Researcher: The target is shikimate kinase from Bacteroidota.

Target sequence: MRRIILVGFMGCGKSTLGKKLASALDLPFLDSDEQIEMGVLLSVGEIFGTYGESRFREIETEYIASLFGEGEFVLATGGGMPCFNKNMERLNELGTTFYLERSPKELAHRLKHAKEQRPLLEGLSEDDLVKFIEQRLGEREEFYKQANFVLSRDEQKADTILEFIRLLQ

Starting minibinder: MIYTDKEIDKILKRLARKRAKKLGISYKTALRDIIEEFYDMSERKGLSPKEGIELFDNEIYDIYKDVPDD

Predicted starting complex, target first:
């Protein structure tokens, strides 16, 4: 059963690559944060701001559990989902997991300059974002690296993932 | 409206102060969480930070409308 699961920090491109992969496999594409928002009729920010992080992490675990009864899909996980409540272990049981590994500098650049043709060089805030990501990624990477496959930047292509999936069949 | 990086930082910090008061958590924890939520929401919706900040602020404004500014 083909359940392909992408994990990684924000800015790594899970949604873009996940959609390409889902289209190539003719499978549904699921974004966990979007699916949670649709199910509870609140945004992630509303859930955090009203009920706190602990409640949101419980909802994530419930969402993963619900997927065991589903068919085949490509799932892009929220950046924190693997890191709480043994959820990385649950995701590895659910399907084949791929960590999209990127450096903090690259993640910060991609997040700050999304959709810009000419990145702005102004801003001590990009350096502050790099430091923020270094700290947060340092706390989370031990969970992401439990994925079945850890993909370097050059391996983060739909064709490469498709080849891995074919070899597992 | 087009926001500068400084205006984005001001909004995120204001929201963090309000969340910290409402939930009884530290400002540092609230700010950390809000920064991640904002950038993640913007990426997920295919928005630059400058495009996403108004949407993000509007999404959670009602939660904090009764929390005083500092």
């Amino acid at each position: 059963m083909r359940r392909i699961i992408l994990v990684g920090f924000m800015g790594c491109g899970k949604s873009t690559l996940g959609k390409k992969l889902a289209s190539a496999l003719d499978l549904p594409f699921l974004d966990s944060d979007e699916q949670i928002e649709m199910g509870v009729l609140l945004s992630v920010g509303e859930i955090f701001g009203t009920y706190g992080e602990s409640r949101f992490r419980e909802i994530e675990t419930e969402y993963i559990a619900s997927l065991f009864g589903e068919g085949e899909f490509v799932l892009a996980t929220g950046g924190g989902m693997p890191c709480f409540n043994k959820n990385m272990e649950r995701l590895n049981e659910l399907g084949t997991t791929f960590y999209l590994e990127r450096s903090p500098k690259e993640l910060a650049h991609r997040l700050k300059h999304a959709k810009e043709q000419r990145p702005l060089l102004e801003g001590l805030s990009e350096d502050d974002l790099v430091k923020f990501i270094e700290q947060r990624l340092g706390e989370r990477e031990e969970f992401y690296k439990q994925a079945n496959f850890v993909l370097s930047r050059d391996e983060q292509k739909a064709d490469t993932i498709l080849e891995f999936i074919r070899l597992l069949q | 409206m087009i926001y500068t990086d400084k205006e984005i930082d001001k909004i995120l910090k204001r929201l963090a102060r309000k969340r910290a008061k409402k939930l009884g958590i530290s400002y540092k924890t609230a700010l950390r969480d809000i920064i991640e939520e904002f950038y993640d929401m913007s990426e997920r919706k295919g928005l630059s930070p400058k495009e996403g900040i108004e949407l993000f602020d509007n999404e959670i404004y009602d939660i904090y409308k009764d929390v005083p500014d500092d």

Every structure and binding outcome discussed here is a computational prediction, with nothing measured.

What happens in the first trial, K50M in the binder's third helix?

Modeller: Predicted binding is essentially unchanged, so the starting design remains the parent sequence, the best so far and the basis for the next swap. Lysine only grazes the target's E116 and L120, and methionine only brushes its R118. Binder E36 also loses its packing against target F132, at no evident cost.

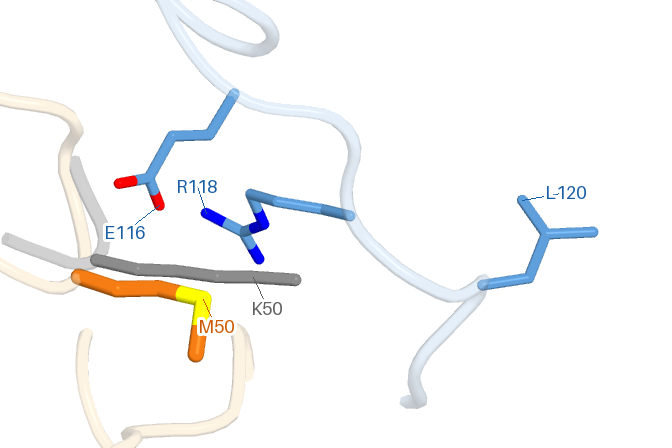
K50M near target E116, R118 and L120, with the old side chain gray, the new one orange and target residues blue. In every panel, a dashed line is a polar contact in that particular model; some don't hold up in repeat predictions, and the text doesn't count them.

Researcher: What about E36F, in the second helix?

Modeller: That is a predicted loss. The glutamate lies against target M10 and F132 and forms salt bridges with target R136 and R140. With phenylalanine, the binder cannot be placed reliably. An aromatic ring might suit the nonpolar neighbours, but it cannot pair with the arginines as a carboxylate does.

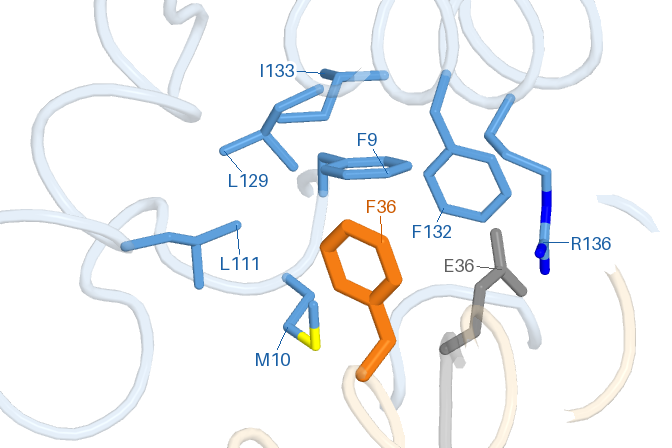
E36F with target residues including M10, F132 and R136.

Researcher: And R32Y, one turn earlier?

Modeller: The variant is less likely to bind, by the model. Binder R32 rests against target F132 and R136, which puts positive charges close together. Tyrosine removes that pairing yet gives no dependable complex, so taking away the charge is evidently not enough.

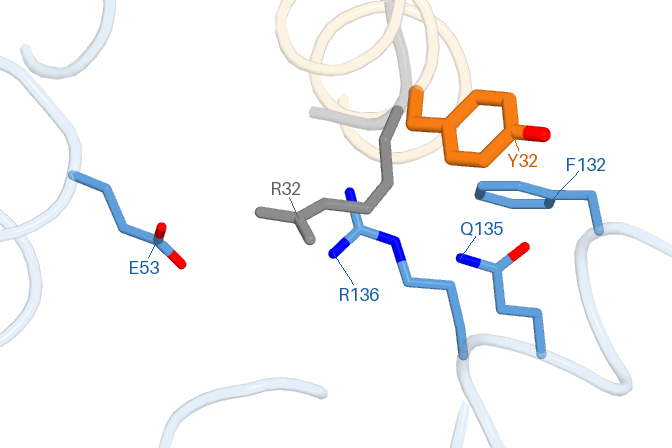
R32Y beside target E53, F132, Q135 and R136.

Researcher: How does R32D fare at the same position?

Modeller: Predicted binding improves, and R32D joins the parent sequence. Aspartate keeps the contact with target F132 and ends the like-charge encounter with target R136, which now forms a salt bridge with the binder's D33. Since neutral tyrosine does not help, the likely explanation is that a small acidic residue suits the surroundings of this arginine.

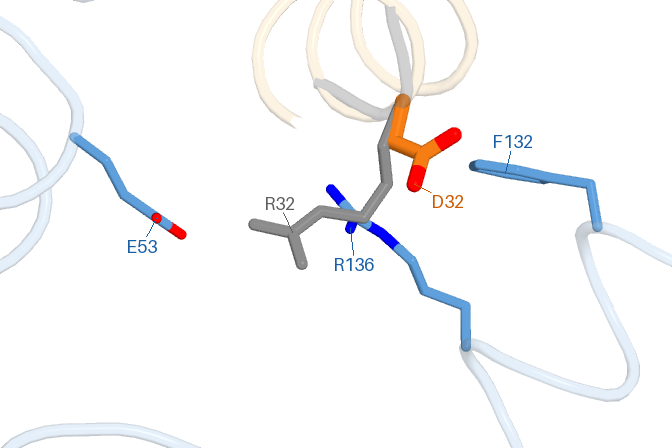
R32D beside target E53, F132 and R136.

Researcher: What does E36H do on that background?

Modeller: It brings a large predicted loss. Glutamate bridges to target R136 and R140, whereas the histidine variant has no reliable placement. Histidine can form hydrogen bonds but lacks the negative charge, which suggests that polarity alone does not satisfy this site.

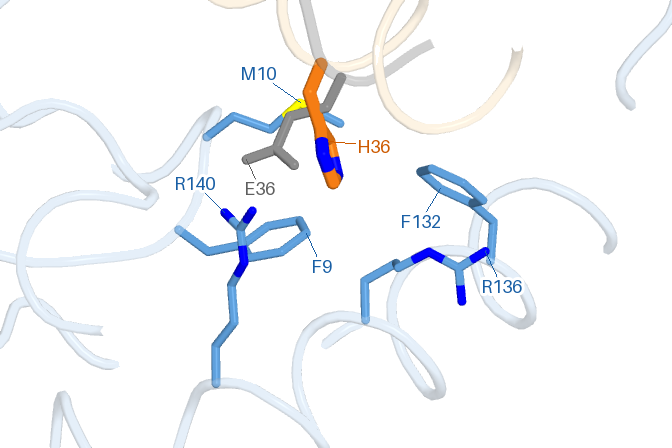
E36H with target F9, M10, F132, R136 and R140.

Researcher: What about S48N, in the loop before the third helix?

Modeller: Predicted binding stays about level, and the swap is not kept. Serine skims target A114 and K115, while asparagine skims only A114. Neither small polar side chain appears to contribute much.

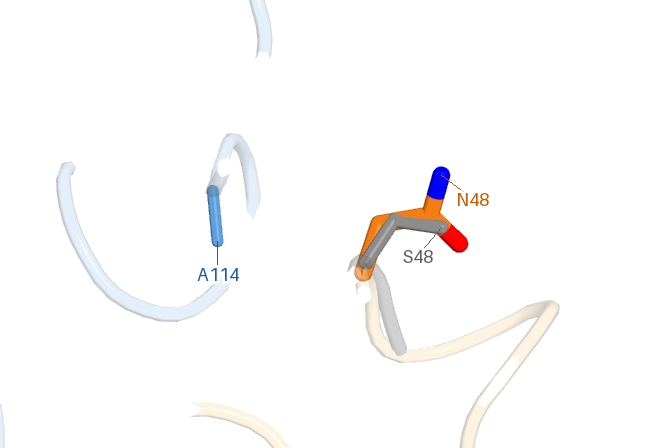
S48N near target A114.

Researcher: How does R44K, in the second helix, compare?

Modeller: Predicted binding is reduced. Arginine lies against the target's D33 and E34 and forms a salt bridge with its E37. Lysine pairs with target D31 and D33 instead. Meanwhile, binder I60 and I63 lose their packing on target E46, and binder E59 comes close to that same acid. Arginine's reach and broad charged group may support a better seating of the whole binder.

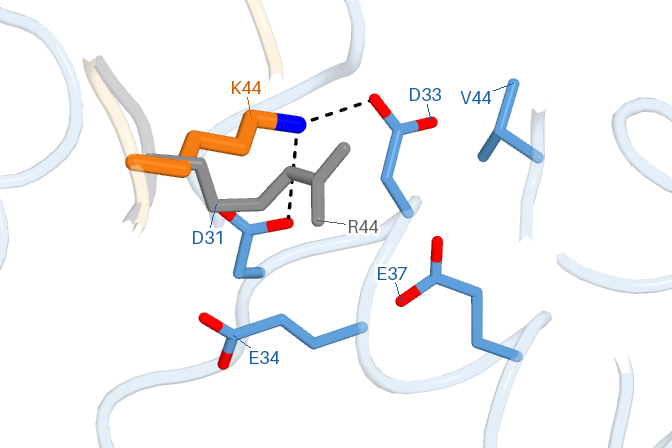
R44K among target D31, D33, E34, E37 and V44.

Researcher: And D40E, a turn back along that helix?

Modeller: This is a predicted gain, so the parent sequence now carries R32D and D40E. Both acids touch target M10 and sit near the like charge of target D33. Glutamate, longer by a methylene group, also makes a hydrogen bond to the backbone of target G79. That extra reach probably explains the benefit.

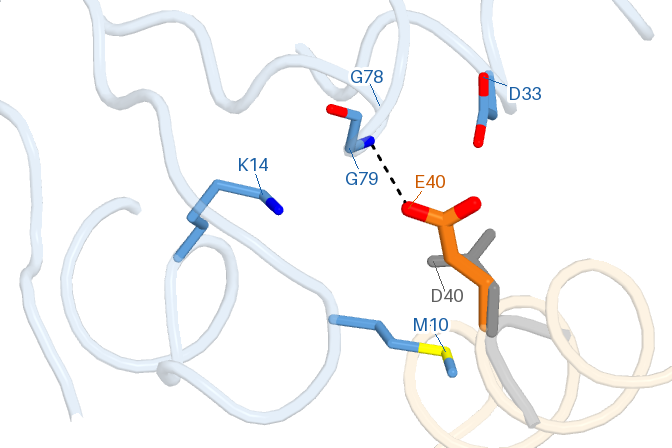
D40E with target M10, K14, D33, G78 and G79.

Researcher: What follows from R19G, in the first helix?

Modeller: By the model, the design is far less likely to bind. Arginine lies against target F48, and with glycine there is no trustworthy bound arrangement. Glycine removes the side chain and tends to loosen helices, and either effect could contribute.

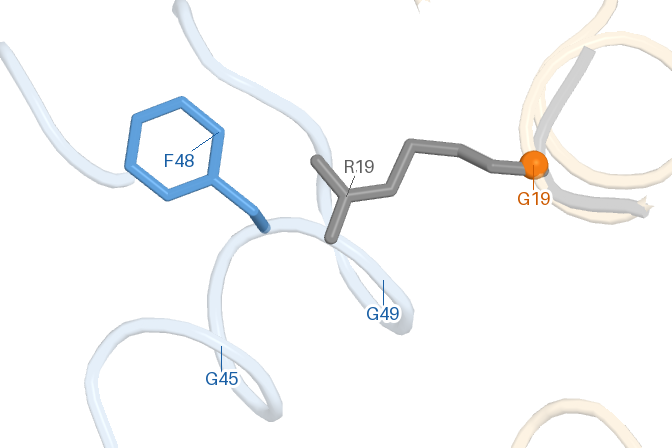
R19G near target G45, F48 and G49.

Researcher: How does E36F behave in the current parent sequence?

Modeller: Predicted binding falls sharply. Here the glutamate touches target M10 and still pairs with target R136 and R140, while phenylalanine again leaves the placement uncertain. Together with the histidine result, this points to a need for negative charge at binder position 36.

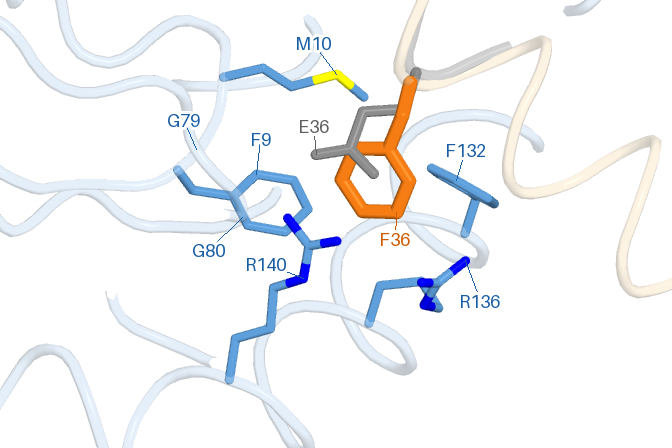
E36F with target residues including M10, F132, R136 and R140.

Researcher: What about I63V, in the third helix?

Modeller: There is no appreciable change in predicted binding, and the parent sequence keeps isoleucine. Both side chains meet target E46 and G49, so the extra methyl group seems dispensable. Binder Y64 gains a contact with target G49 without apparent benefit.

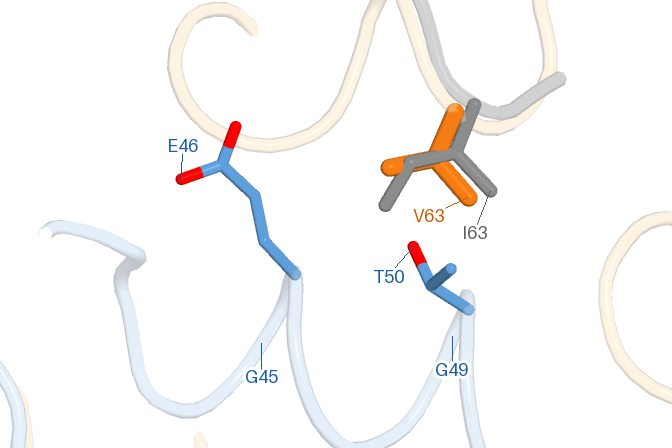
I63V beside target G45, E46, G49 and T50.

Researcher: And K28G, early in the second helix?

Modeller: The result is a predicted loss. Lysine makes only glancing contact with target Q135, glycine has no consistent partner, and binder D5 picks up a contact with target S125. These contacts do not explain the loss, though glycine may destabilize the helix.

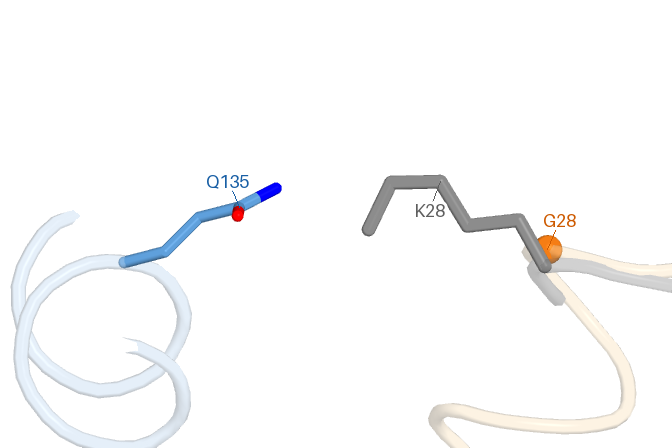
K28G near target Q135.

Researcher: What does R19M do in the first helix?

Modeller: It greatly reduces predicted binding. Arginine rests on target F48, but the methionine variant cannot be positioned with confidence. Methionine is long and comfortable in helices, so its loss alongside glycine's suggests that the charged, flat guanidinium group of arginine matters.

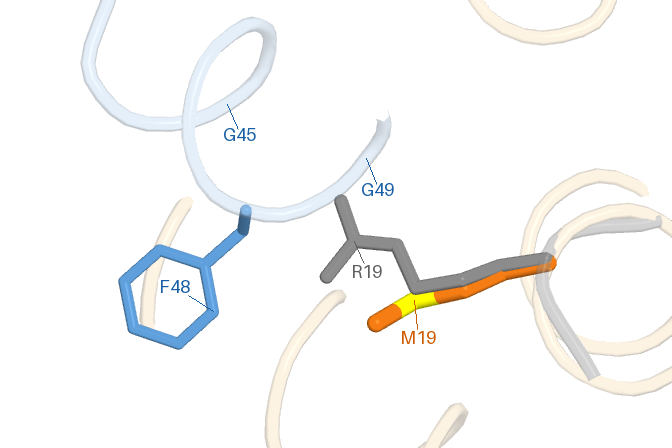
R19M laid onto the parent sequence's pose, with target G45, F48 and G49.

Researcher: How about D9P, also in that helix?

Modeller: That swap gives a large predicted loss. Aspartate has no lasting contact with the target, yet proline leaves no credible model of the complex. Proline lacks the backbone hydrogen that a helix uses for bonding, so the damage is probably to the binder's own fold.

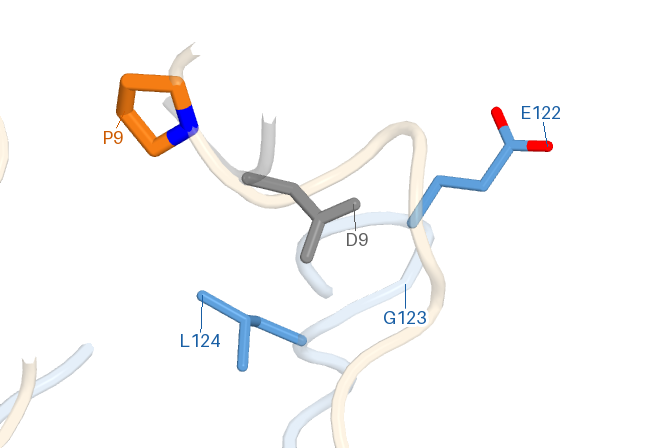
D9P laid onto the parent sequence's pose, with target E122, G123 and L124.

Researcher: What happens with I60L, in the third helix?

Modeller: The design is more likely to bind, by the model, and I60L is carried forward with R32D and D40E. Both isomers sit against target G45 and E46, so the contacts leave the gain unexplained. Leucine branches farther from the backbone and may fit this surface, or the helix, more comfortably.

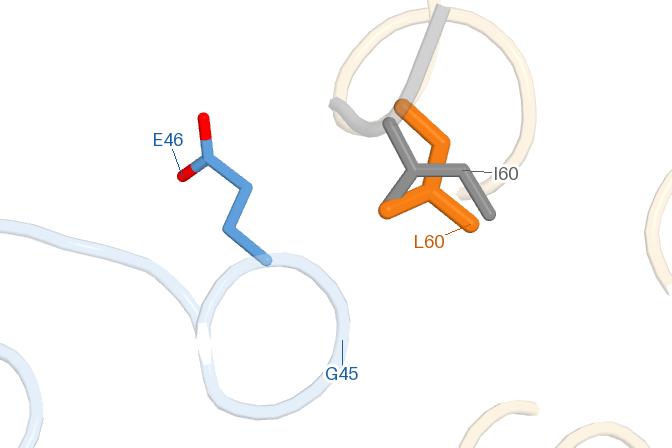
I60L against target G45 and E46.

Researcher: And I63V, with that leucine in place?

Modeller: Predicted binding is again about the same, so the parent sequence stands. Valine covers target E46 and G49 as isoleucine does, suggesting that either branched side chain serves here.

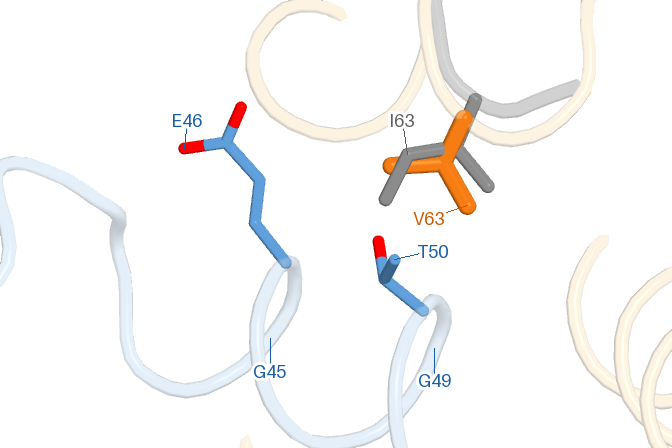
I63V with target G45, E46, G49 and T50.

Researcher: What does L60K do?

Modeller: Predicted binding drops steeply. Leucine nestles against target G45 and E46, while lysine yields no dependable placement. Although E46 offers an opposite charge, this spot seems to call for nonpolar packing, perhaps because a lysine would be partly shielded from water.

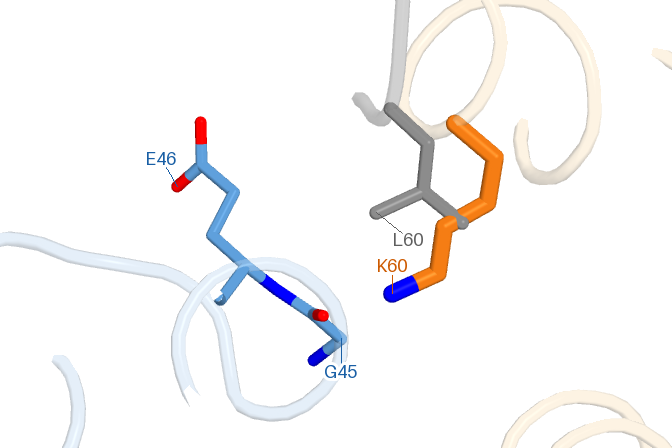
L60K beside target G45 and E46.

Researcher: How does E37M, in the binder's second helix, fare?

Modeller: It is much less likely to bind, by the model. Methionine touches target F48 as glutamate does, and binder E36 regains contact with target F132. However, binder R19 loses the hydrogen bond it makes in the parent sequence to the backbone of target G45. Binder L23 also leaves target G49, and binder D33 leaves target F48. The glutamate may organize this patch, possibly by holding binder R19 in position.

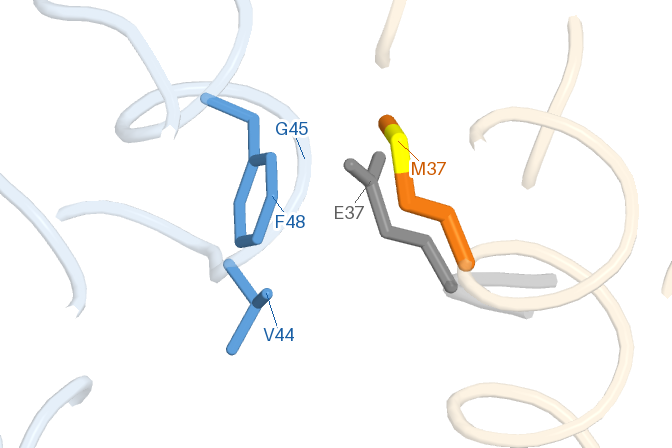
E37M near target V44, G45 and F48.

Researcher: Which design is best overall?

Modeller: The one carrying R32D, D40E and I60L. Its predicted binding is greatly improved over the start, and its interface is modelled with confidence.

Final sequence: MIYTDKEIDKILKRLARKRAKKLGISYKTALDDIIEEFYEMSERKGLSPKEGIELFDNELYDIYKDVPDD

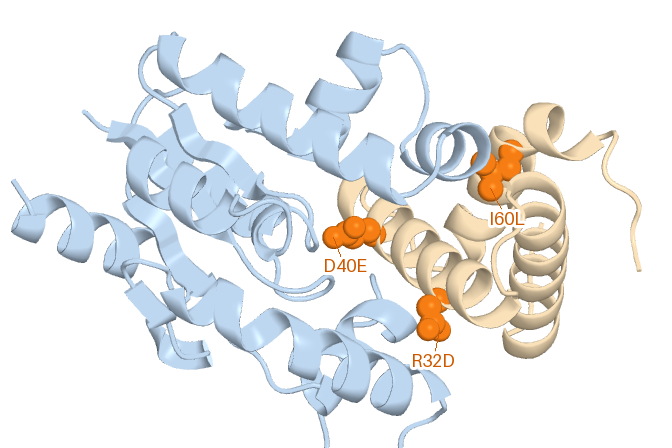
The whole final complex, with the target pale blue, the binder pale orange and the side chains changed by R32D, D40E and I60L as orange spheres.

Researcher: What does this target want from a binder?

Modeller: The predictions favor a second helix that matches the target's charges. Around target R136 and R140, that means acids: binder D32, D33 and especially E36. Farther along, they favor glutamate at binder position 40, long enough to reach the backbone of target G79, and arginine over lysine at 44, facing the target's acidic D31, D33 and E37. Binder I35, Y39 and E43 add contacts with target F132, M10 and G11 respectively, though no trial tests them.

At the target's G45 to G49 stretch, the predictions favor arginine at binder position 19, glutamate at 37 and a nonpolar side chain at 60, preferably leucine. Binder position 63 accepts isoleucine or valine, and the swaps at the peripheral positions 48 and 50 matter little. The predictions argue against removing the charges at binder positions 19, 36 and 37, placing tyrosine at 32 or lysine at 60, and putting glycine or proline into the helices, even where the side chain hardly meets the target.